# Fitting a nanobody to a cellobiose-specific PTS IIB component

The starting design is a 116-residue nanobody that has no reliable placement on its target, the cellobiose-specific IIB component of a Bacillaceae PTS system. All structures and outcomes here come from a structural model, so they are plausible predictions that no measurement has confirmed.

Target: MKRILLACSAGMSTSMVVSKMKKAAETLGEEYYIYAIPEGAIEEELQAHHDEVVVIMLGPQVRFARRATEKRAAPYGIPVDVMDVRLYGTADGEKLLQKALQLAKQRQ

Starting nanobody: EVKLVESGGGLVQPGGSLRLSCAASGSISSLFIMGWYRQTPGKQRDLVADIDRKGYTMYGDSVKGRFTISRDNTKNTVYLQMNSLKPEDTAVYYCYGMNFAGNLYWGQGTQVTVSS

Co-folded model of the target and the binder:
Amino acid sequence: MKRILLACSAGMSTSMVVSKMKKAAETLGEEYYIYAIPEGAIEEELQAHHDEVVVIMLGPQVRFARRATEKRAAPYGIPVDVMDVRLYGTADGEKLLQKALQLAKQRQ
Amino acid sequence: EVKLVESGGGLVQPGGSLRLSCAASGSISSLFIMGWYRQTPGKQRDLVADIDRKGYTMYGDSVKGRFTISRDNTKNTVYLQMNSLKPEDTAVYYCYGMNFAGNLYWGQGTQVTVSS
């Protein structure tokens, strides 16, 4: 199953964003594992699941990690982006999913 | 309660420059990210630029190289220097801030019009 990996800061909740993105994926009839981990866990997650991860979406609060995350994901061809502050703050799961899927297609 | 007060908008000819300011006030200056979105009629707000407390910046693709965002943490103020302005930069510019929990705060907006 393809994975859409969201990364956030420790102690921050992205559960609403994940829930809204899952509902949007159901409406499209697409099967993705959409989940969030702490930003510091990205390297270990890629070691375990890089073949399944199709895109990494960083929360705005951890955007300092963008360049390092891009370097870690580059050997696997996994695109990385920072979630738009407005979309994250309003939990716009449909548009966040659309952006994630657009980026995942660029992987090819 | 955090309040954002914008200034510096106006009318300018193509190729001109403007500087926007946005000051945060309220009980606690806890905004981690401060910056600007802009909106043209009938469209969604688009990122112009933002900067976090550590100085990491992001820019919209259409403004890279022309706009510069800066922040004075001692005054809780963010500045947007807009150079080489084009008619397509015409919009209402909204200051925004996000605290570390992810809560958004918006200013009232200031009109920037680029026209001959």

Numbering runs sequentially along each chain, without an antibody scheme. All mutations are in the nanobody, and each mutant is built on and compared with the current lead, initially the starting design.

## 1. Positions 51 and 56

We begin in CDR2, with I to D at position 51 and Y to L at position 56. With the lead unplaced, neither old residue has assignable contacts. The mutant ranks about the same and is not kept. D51 grazes target R63, while L56 makes a backbone hydrogen bond to that arginine and rests against it and target F64. These contacts bring no evident advantage.

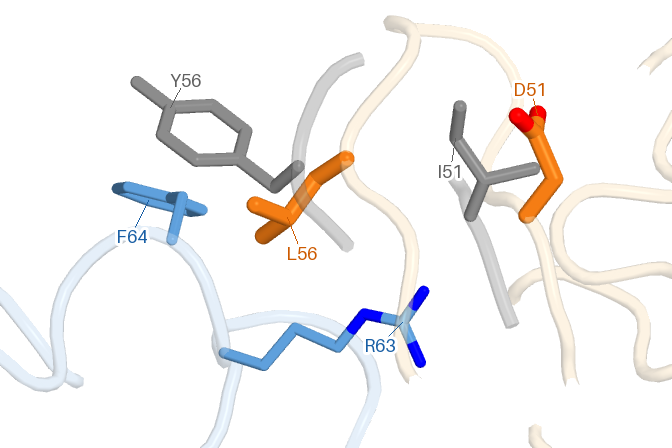
Y to L at position 56 and I to D at position 51, old side chains gray and new ones orange, with target R63 and F64 in blue. The close-ups each come from a single predicted structure, whose polar contacts are dashed; the discussion ignores those that don't recur across predictions.

## 2. Positions 101 and 104

In CDR3, A to H at position 101 and L to W at position 104 enlarge two residues with no known partners. The calculation disfavors the pair. The nanobody remains unplaced, so no contact explains why.

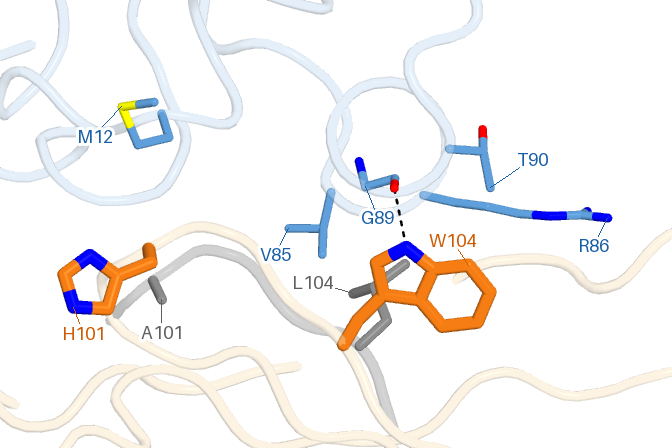
A to H at position 101 and L to W at position 104, with target M12, V85, R86, G89 and T90.

## 3. Positions 96 and 98

Y to Q at position 96 and M to Q at position 98 put amides at two more CDR3 sites whose contacts are undefined. This mutant ranks worse. It has no dependable orientation either, so lost hydrophobic surface is only a possible cause.

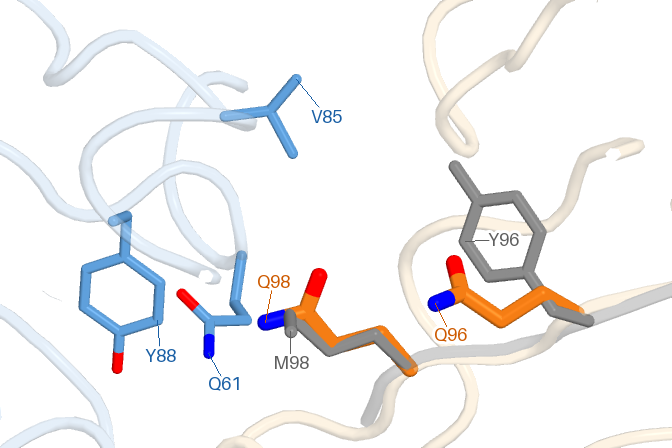
Y to Q at position 96 and M to Q at position 98, with target Q61, V85 and Y88, the old binder overlaid on the new pose.

## 4. Positions 52 and 58

Back in CDR2, also without established contacts, D to E at position 52 lengthens an acid and M to R at position 58 adds positive charge. By the model, binding becomes less likely. No clear interface emerges to interpret, and the starting design stays.

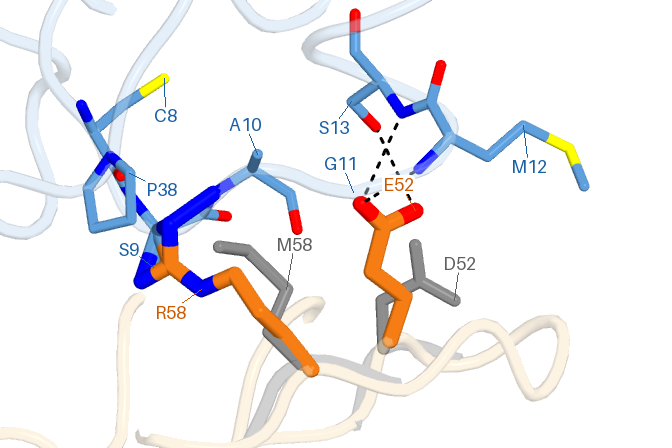
D to E at position 52 and M to R at position 58, with target C8 through S13 and P38, the old binder overlaid on the new pose.

## 5. Positions 57 and 100

Next come T to I at position 57 in CDR2 and F to I at position 100 in CDR3, replacing residues whose partners are uncertain. The ranking is essentially unchanged, and the lead stands. I57 finds no consistent partner, while I100 lies against target Q61 and hydrogen-bonds to it through the backbone, without apparent benefit.

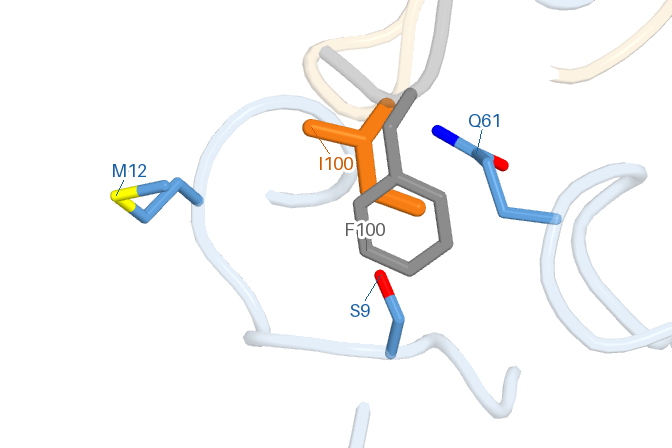
F to I at position 100, with target S9, M12 and Q61.

## 6. Positions 51 and 98

I to Y at position 51 and M to F at position 98 bring aromatic rings to CDR2 and CDR3, where the old contacts are unresolved. The mutant ranks far better and becomes the current lead.

The nanobody now has a defined seat. F98 nestles among target P60, Q61, V85 and Y88, whereas Y51 only brushes target R63. A rigid, nonpolar ring plausibly suits that largely hydrophobic patch between loop and helix, although the two mutations arrive together and their contributions cannot be separated.

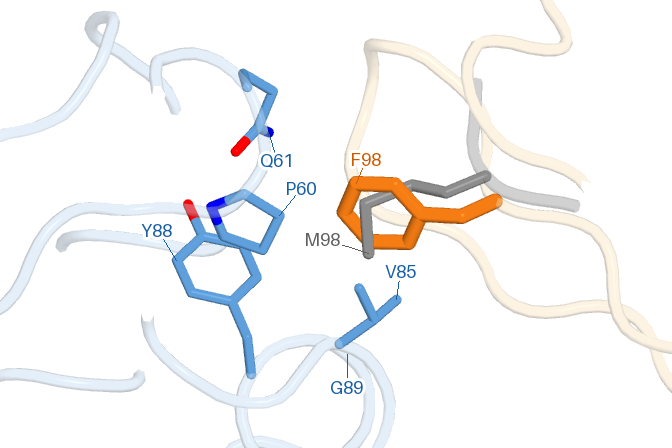
M to F at position 98, with target P60, Q61, V85, Y88 and G89.

## 7. Positions 54 and 100

K to D at position 54 reverses a CDR2 charge that skims target F64. F to R at position 100 replaces a residue whose backbone hydrogen-bonds to target Q61. Together they are predicted to strengthen binding, and both are carried forward.

The contacts stay the same and do not explain the gain. Perhaps the acid suits a target face bearing R63 and R66, or arginine tolerates solvent exposure better than phenylalanine.

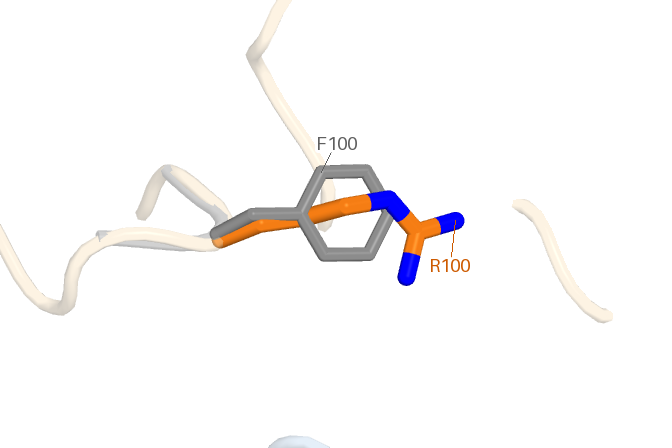
F to R at position 100, with no target residue near enough to draw.

## 8. Positions 98 and 104

F to Y at position 98 adds a hydroxyl to the ring lying among target P60, Q61, V85 and Y88. L to E at position 104 puts a charge where leucine contacts target R86 and G89. The calculation strongly disfavors this mutant, and its placement becomes uncertain. Burying either polar group could cost more in lost hydration than it returns, even with an arginine near the glutamate.

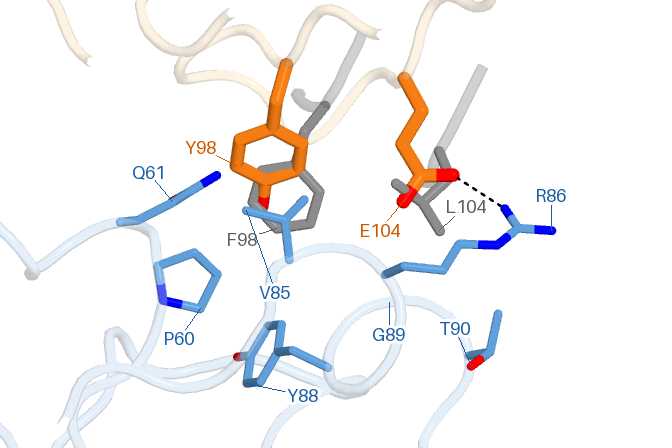
F to Y at position 98 and L to E at position 104, with target residues including P60, V85, R86 and Y88.

## 9. Positions 50 and 102

D to L at position 50 replaces a CDR2 acid salt-bridged to target R63. G to A at position 102 adds a methyl where CDR3 lightly meets target S13, Q61 and G89. The pair is predicted to destabilize the complex greatly, and no reliable arrangement survives. Leucine cannot pair with arginine's charge, which is a reasonable explanation, though this mutant alone cannot clear the alanine.

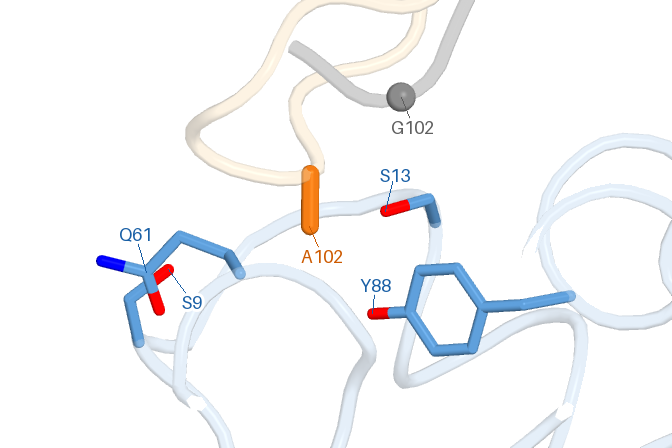
G to A at position 102, with target S9, S13, Q61 and Y88.

## 10. Positions 33 and 98

I to Q at position 33 changes a CDR1 residue leaning on target R63, and F to S at position 98 changes the ring in the target's P60, Q61, V85 and Y88 patch. The result is much less likely to bind, by the model. Its orientation is unresolved, probably because two hydrophobic contacts give way to polar groups, with serine too small to fill the ring's space.

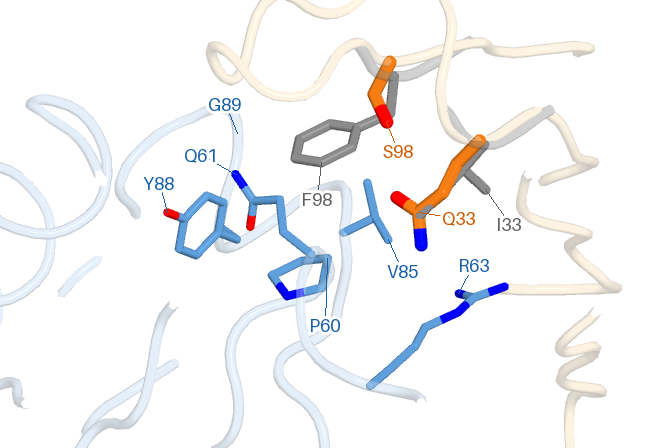
I to Q at position 33 and F to S at position 98, with target residues including P60, R63 and Y88, the mutant overlaid on the earlier pose.

## 11. Positions 98 and 102

F to P at position 98 alters the same patch contact, while G to S at position 102 adds a side chain near target S13, Q61 and G89. This ranks far worse, with no trustworthy placement. Proline lacks the aromatic surface, and both substitutions restrict the backbone, so CDR3 may lose its shape as well as its packing.

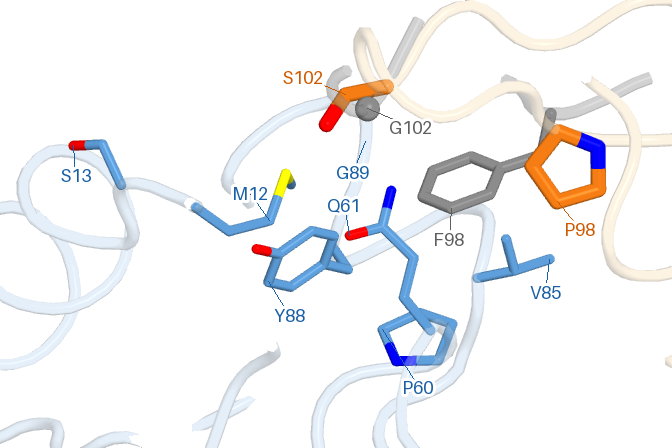
F to P at position 98 and G to S at position 102, with target residues including S13, P60, Q61 and Y88.

## 12. Positions 32 and 52

F to W at position 32 enlarges a CDR1 ring resting on target Q61. D to G at position 52 removes a side chain that lies along target R63 and forms a salt bridge with it. Binding is predicted to weaken sharply.

Here the complex remains interpretable. W32 keeps the contact with target Q61 and adds a hydrogen bond to its backbone, and nanobody I33 gains contact with target P60. G52, however, scarcely reaches target R63. The lost salt bridge seems to outweigh the additions, though tryptophan may carry its own cost.

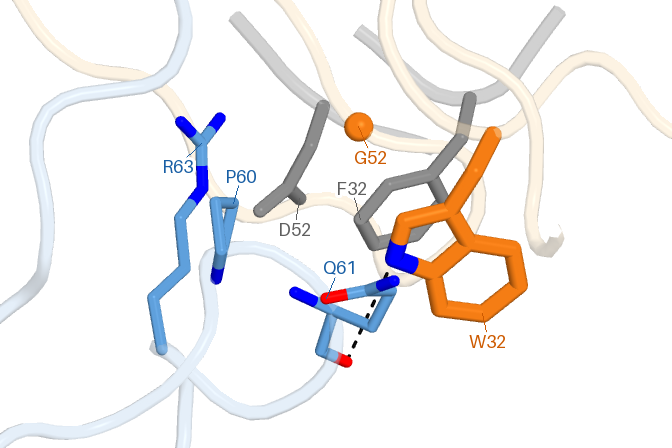
F to W at position 32 and D to G at position 52, with target P60, Q61 and R63.

## 13. Positions 56 and 57

This mutant combines Y to N at position 56 with T to P at position 57. The tyrosine sits against target F64 and makes a backbone hydrogen bond to target R63, which the threonine just grazes. It is heavily disfavored by the calculation and has no settled position. Asparagine offers little nonpolar surface, and proline could distort the neighboring backbone bond.

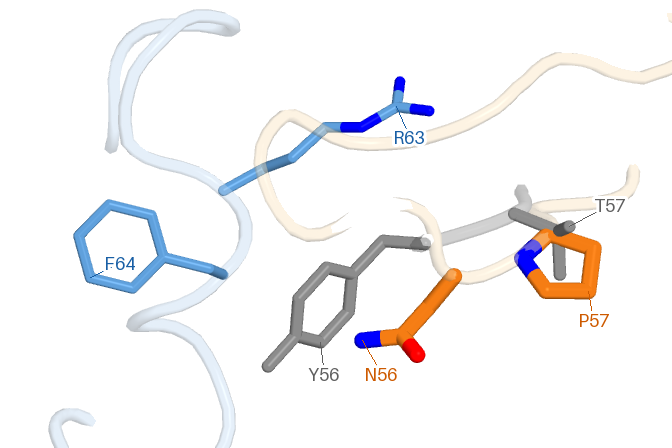
Y to N at position 56 and T to P at position 57, with target R63 and F64, the mutant overlaid on the earlier pose.

## 14. Positions 99 and 102

N to T at position 99 changes a CDR3 residue without a consistent target partner. G to A at position 102 revisits the glycine skimming target S13, Q61 and G89. The pair is predicted to stabilize the complex, giving a new lead.

T99 still has no regular partner, but A102 now rests against target Y88. Its methyl may extend the hydrophobic contact, and either mutation could steady the loop. Since alanine is accommodated here, losing nanobody D50 looks the likelier problem in mutant 9.

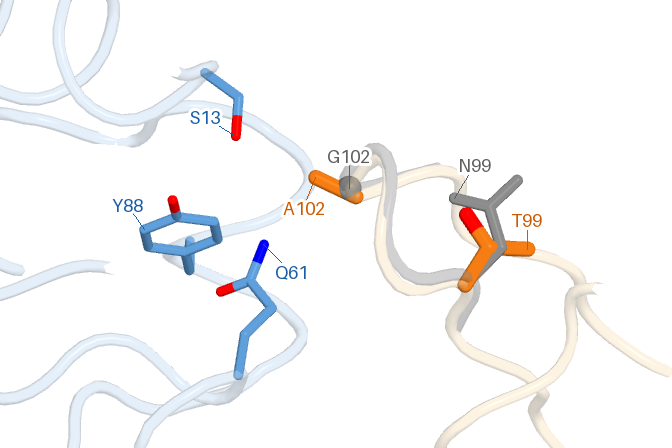
N to T at position 99 and G to A at position 102, with target S13, Q61 and Y88.

## 15. Positions 56 and 98

Y to F at position 56 takes the hydroxyl from the residue contacting target R63 and F64. F to I at position 98 offers a branched side chain to target P60, Q61, V85 and Y88. By the model, this mutant is far less likely to bind, and it cannot be placed securely. Hydrophobicity without a flat ring may be insufficient at 98, although the missing hydroxyl could also matter.

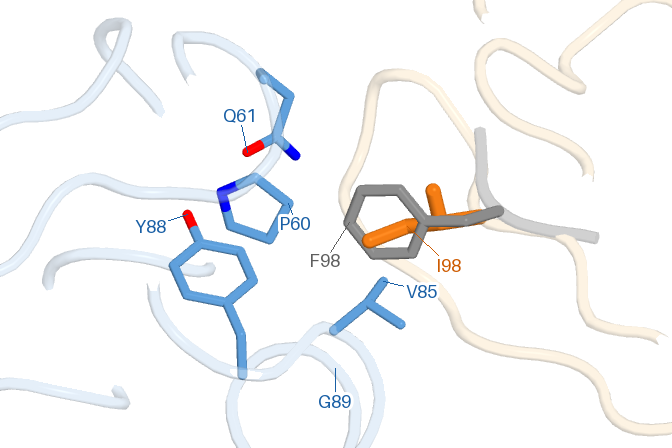
F to I at position 98, with target P60, Q61, V85, Y88 and G89.

## 16. Positions 32 and 98

F to R at position 32 replaces the ring on target Q61, and F to Y at position 98 again adds a hydroxyl at the target's hydrophobic patch. The mutant ranks much worse and loses its defined seat. Both mutants carrying Y98 fare badly, suggesting that the patch accommodates a hydroxyl poorly, but each includes a second mutation that could be responsible.

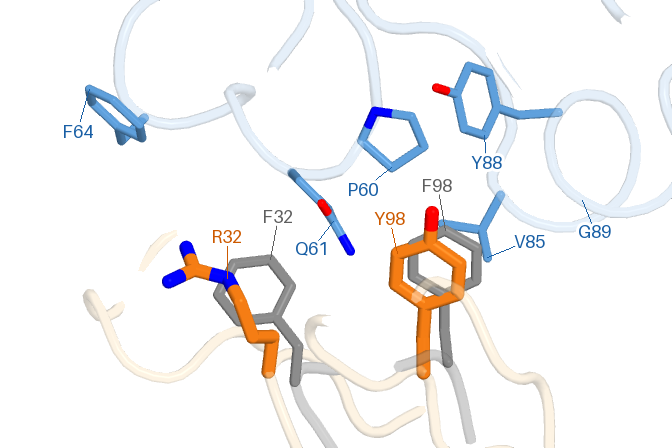
F to R at position 32 and F to Y at position 98, with target residues including P60, Q61, F64 and Y88.

## The final design and what the target wants

The best design is mutant 14: EVKLVESGGGLVQPGGSLRLSCAASGSISSLFIMGWYRQTPGKQRDLVADYDRDGYTMYGDSVKGRFTISRDNTKNTVYLQMNSLKPEDTAVYYCYGFTRAANLYWGQGTQVTVSS

It carries I to Y at position 51, K to D at position 54, M to F at position 98, N to T at position 99, F to R at position 100 and G to A at position 102. It ranks far better than the start, with moderate confidence in the predicted interface.

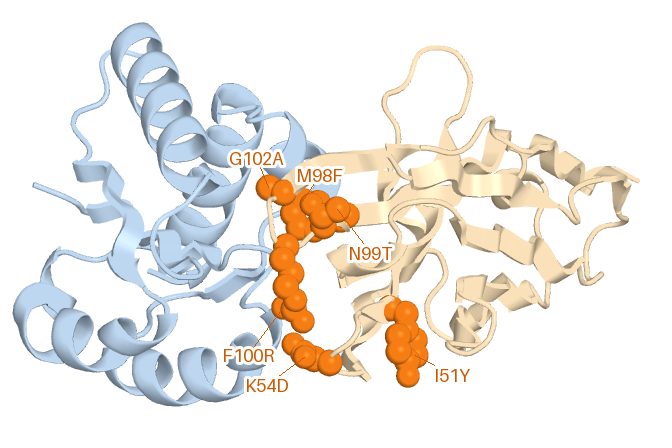
The final complex, target pale blue and nanobody pale orange, with side chains that differ from the start as orange spheres.

The predictions favor a binder that engages three areas. At the target's P60, Q61, V85 and Y88 patch, they favor phenylalanine at 98, supported by nanobody Y96 on V85, the small A102 on Y88, and both F32 and the backbone of R100 on Q61.

Around target R63, they favor acids with nonpolar neighbors. Nanobody D50 and D52 form salt bridges, I33 and M58 flank the arginine, and Y56 provides a backbone hydrogen bond while covering target F64.

The third area uses framework residues, whose preferences are untested. Nanobody Y37 hydrogen-bonds to target D84 and the backbone of V85 and R86, while nanobody Q44, R45 and W106 gather around target R86.

Although all mutations come in pairs, the predictions argue against removing either salt-bridging acid, replacing F98 or Y56, or making the nonpolar contacts at 32, 33 and 104 polar.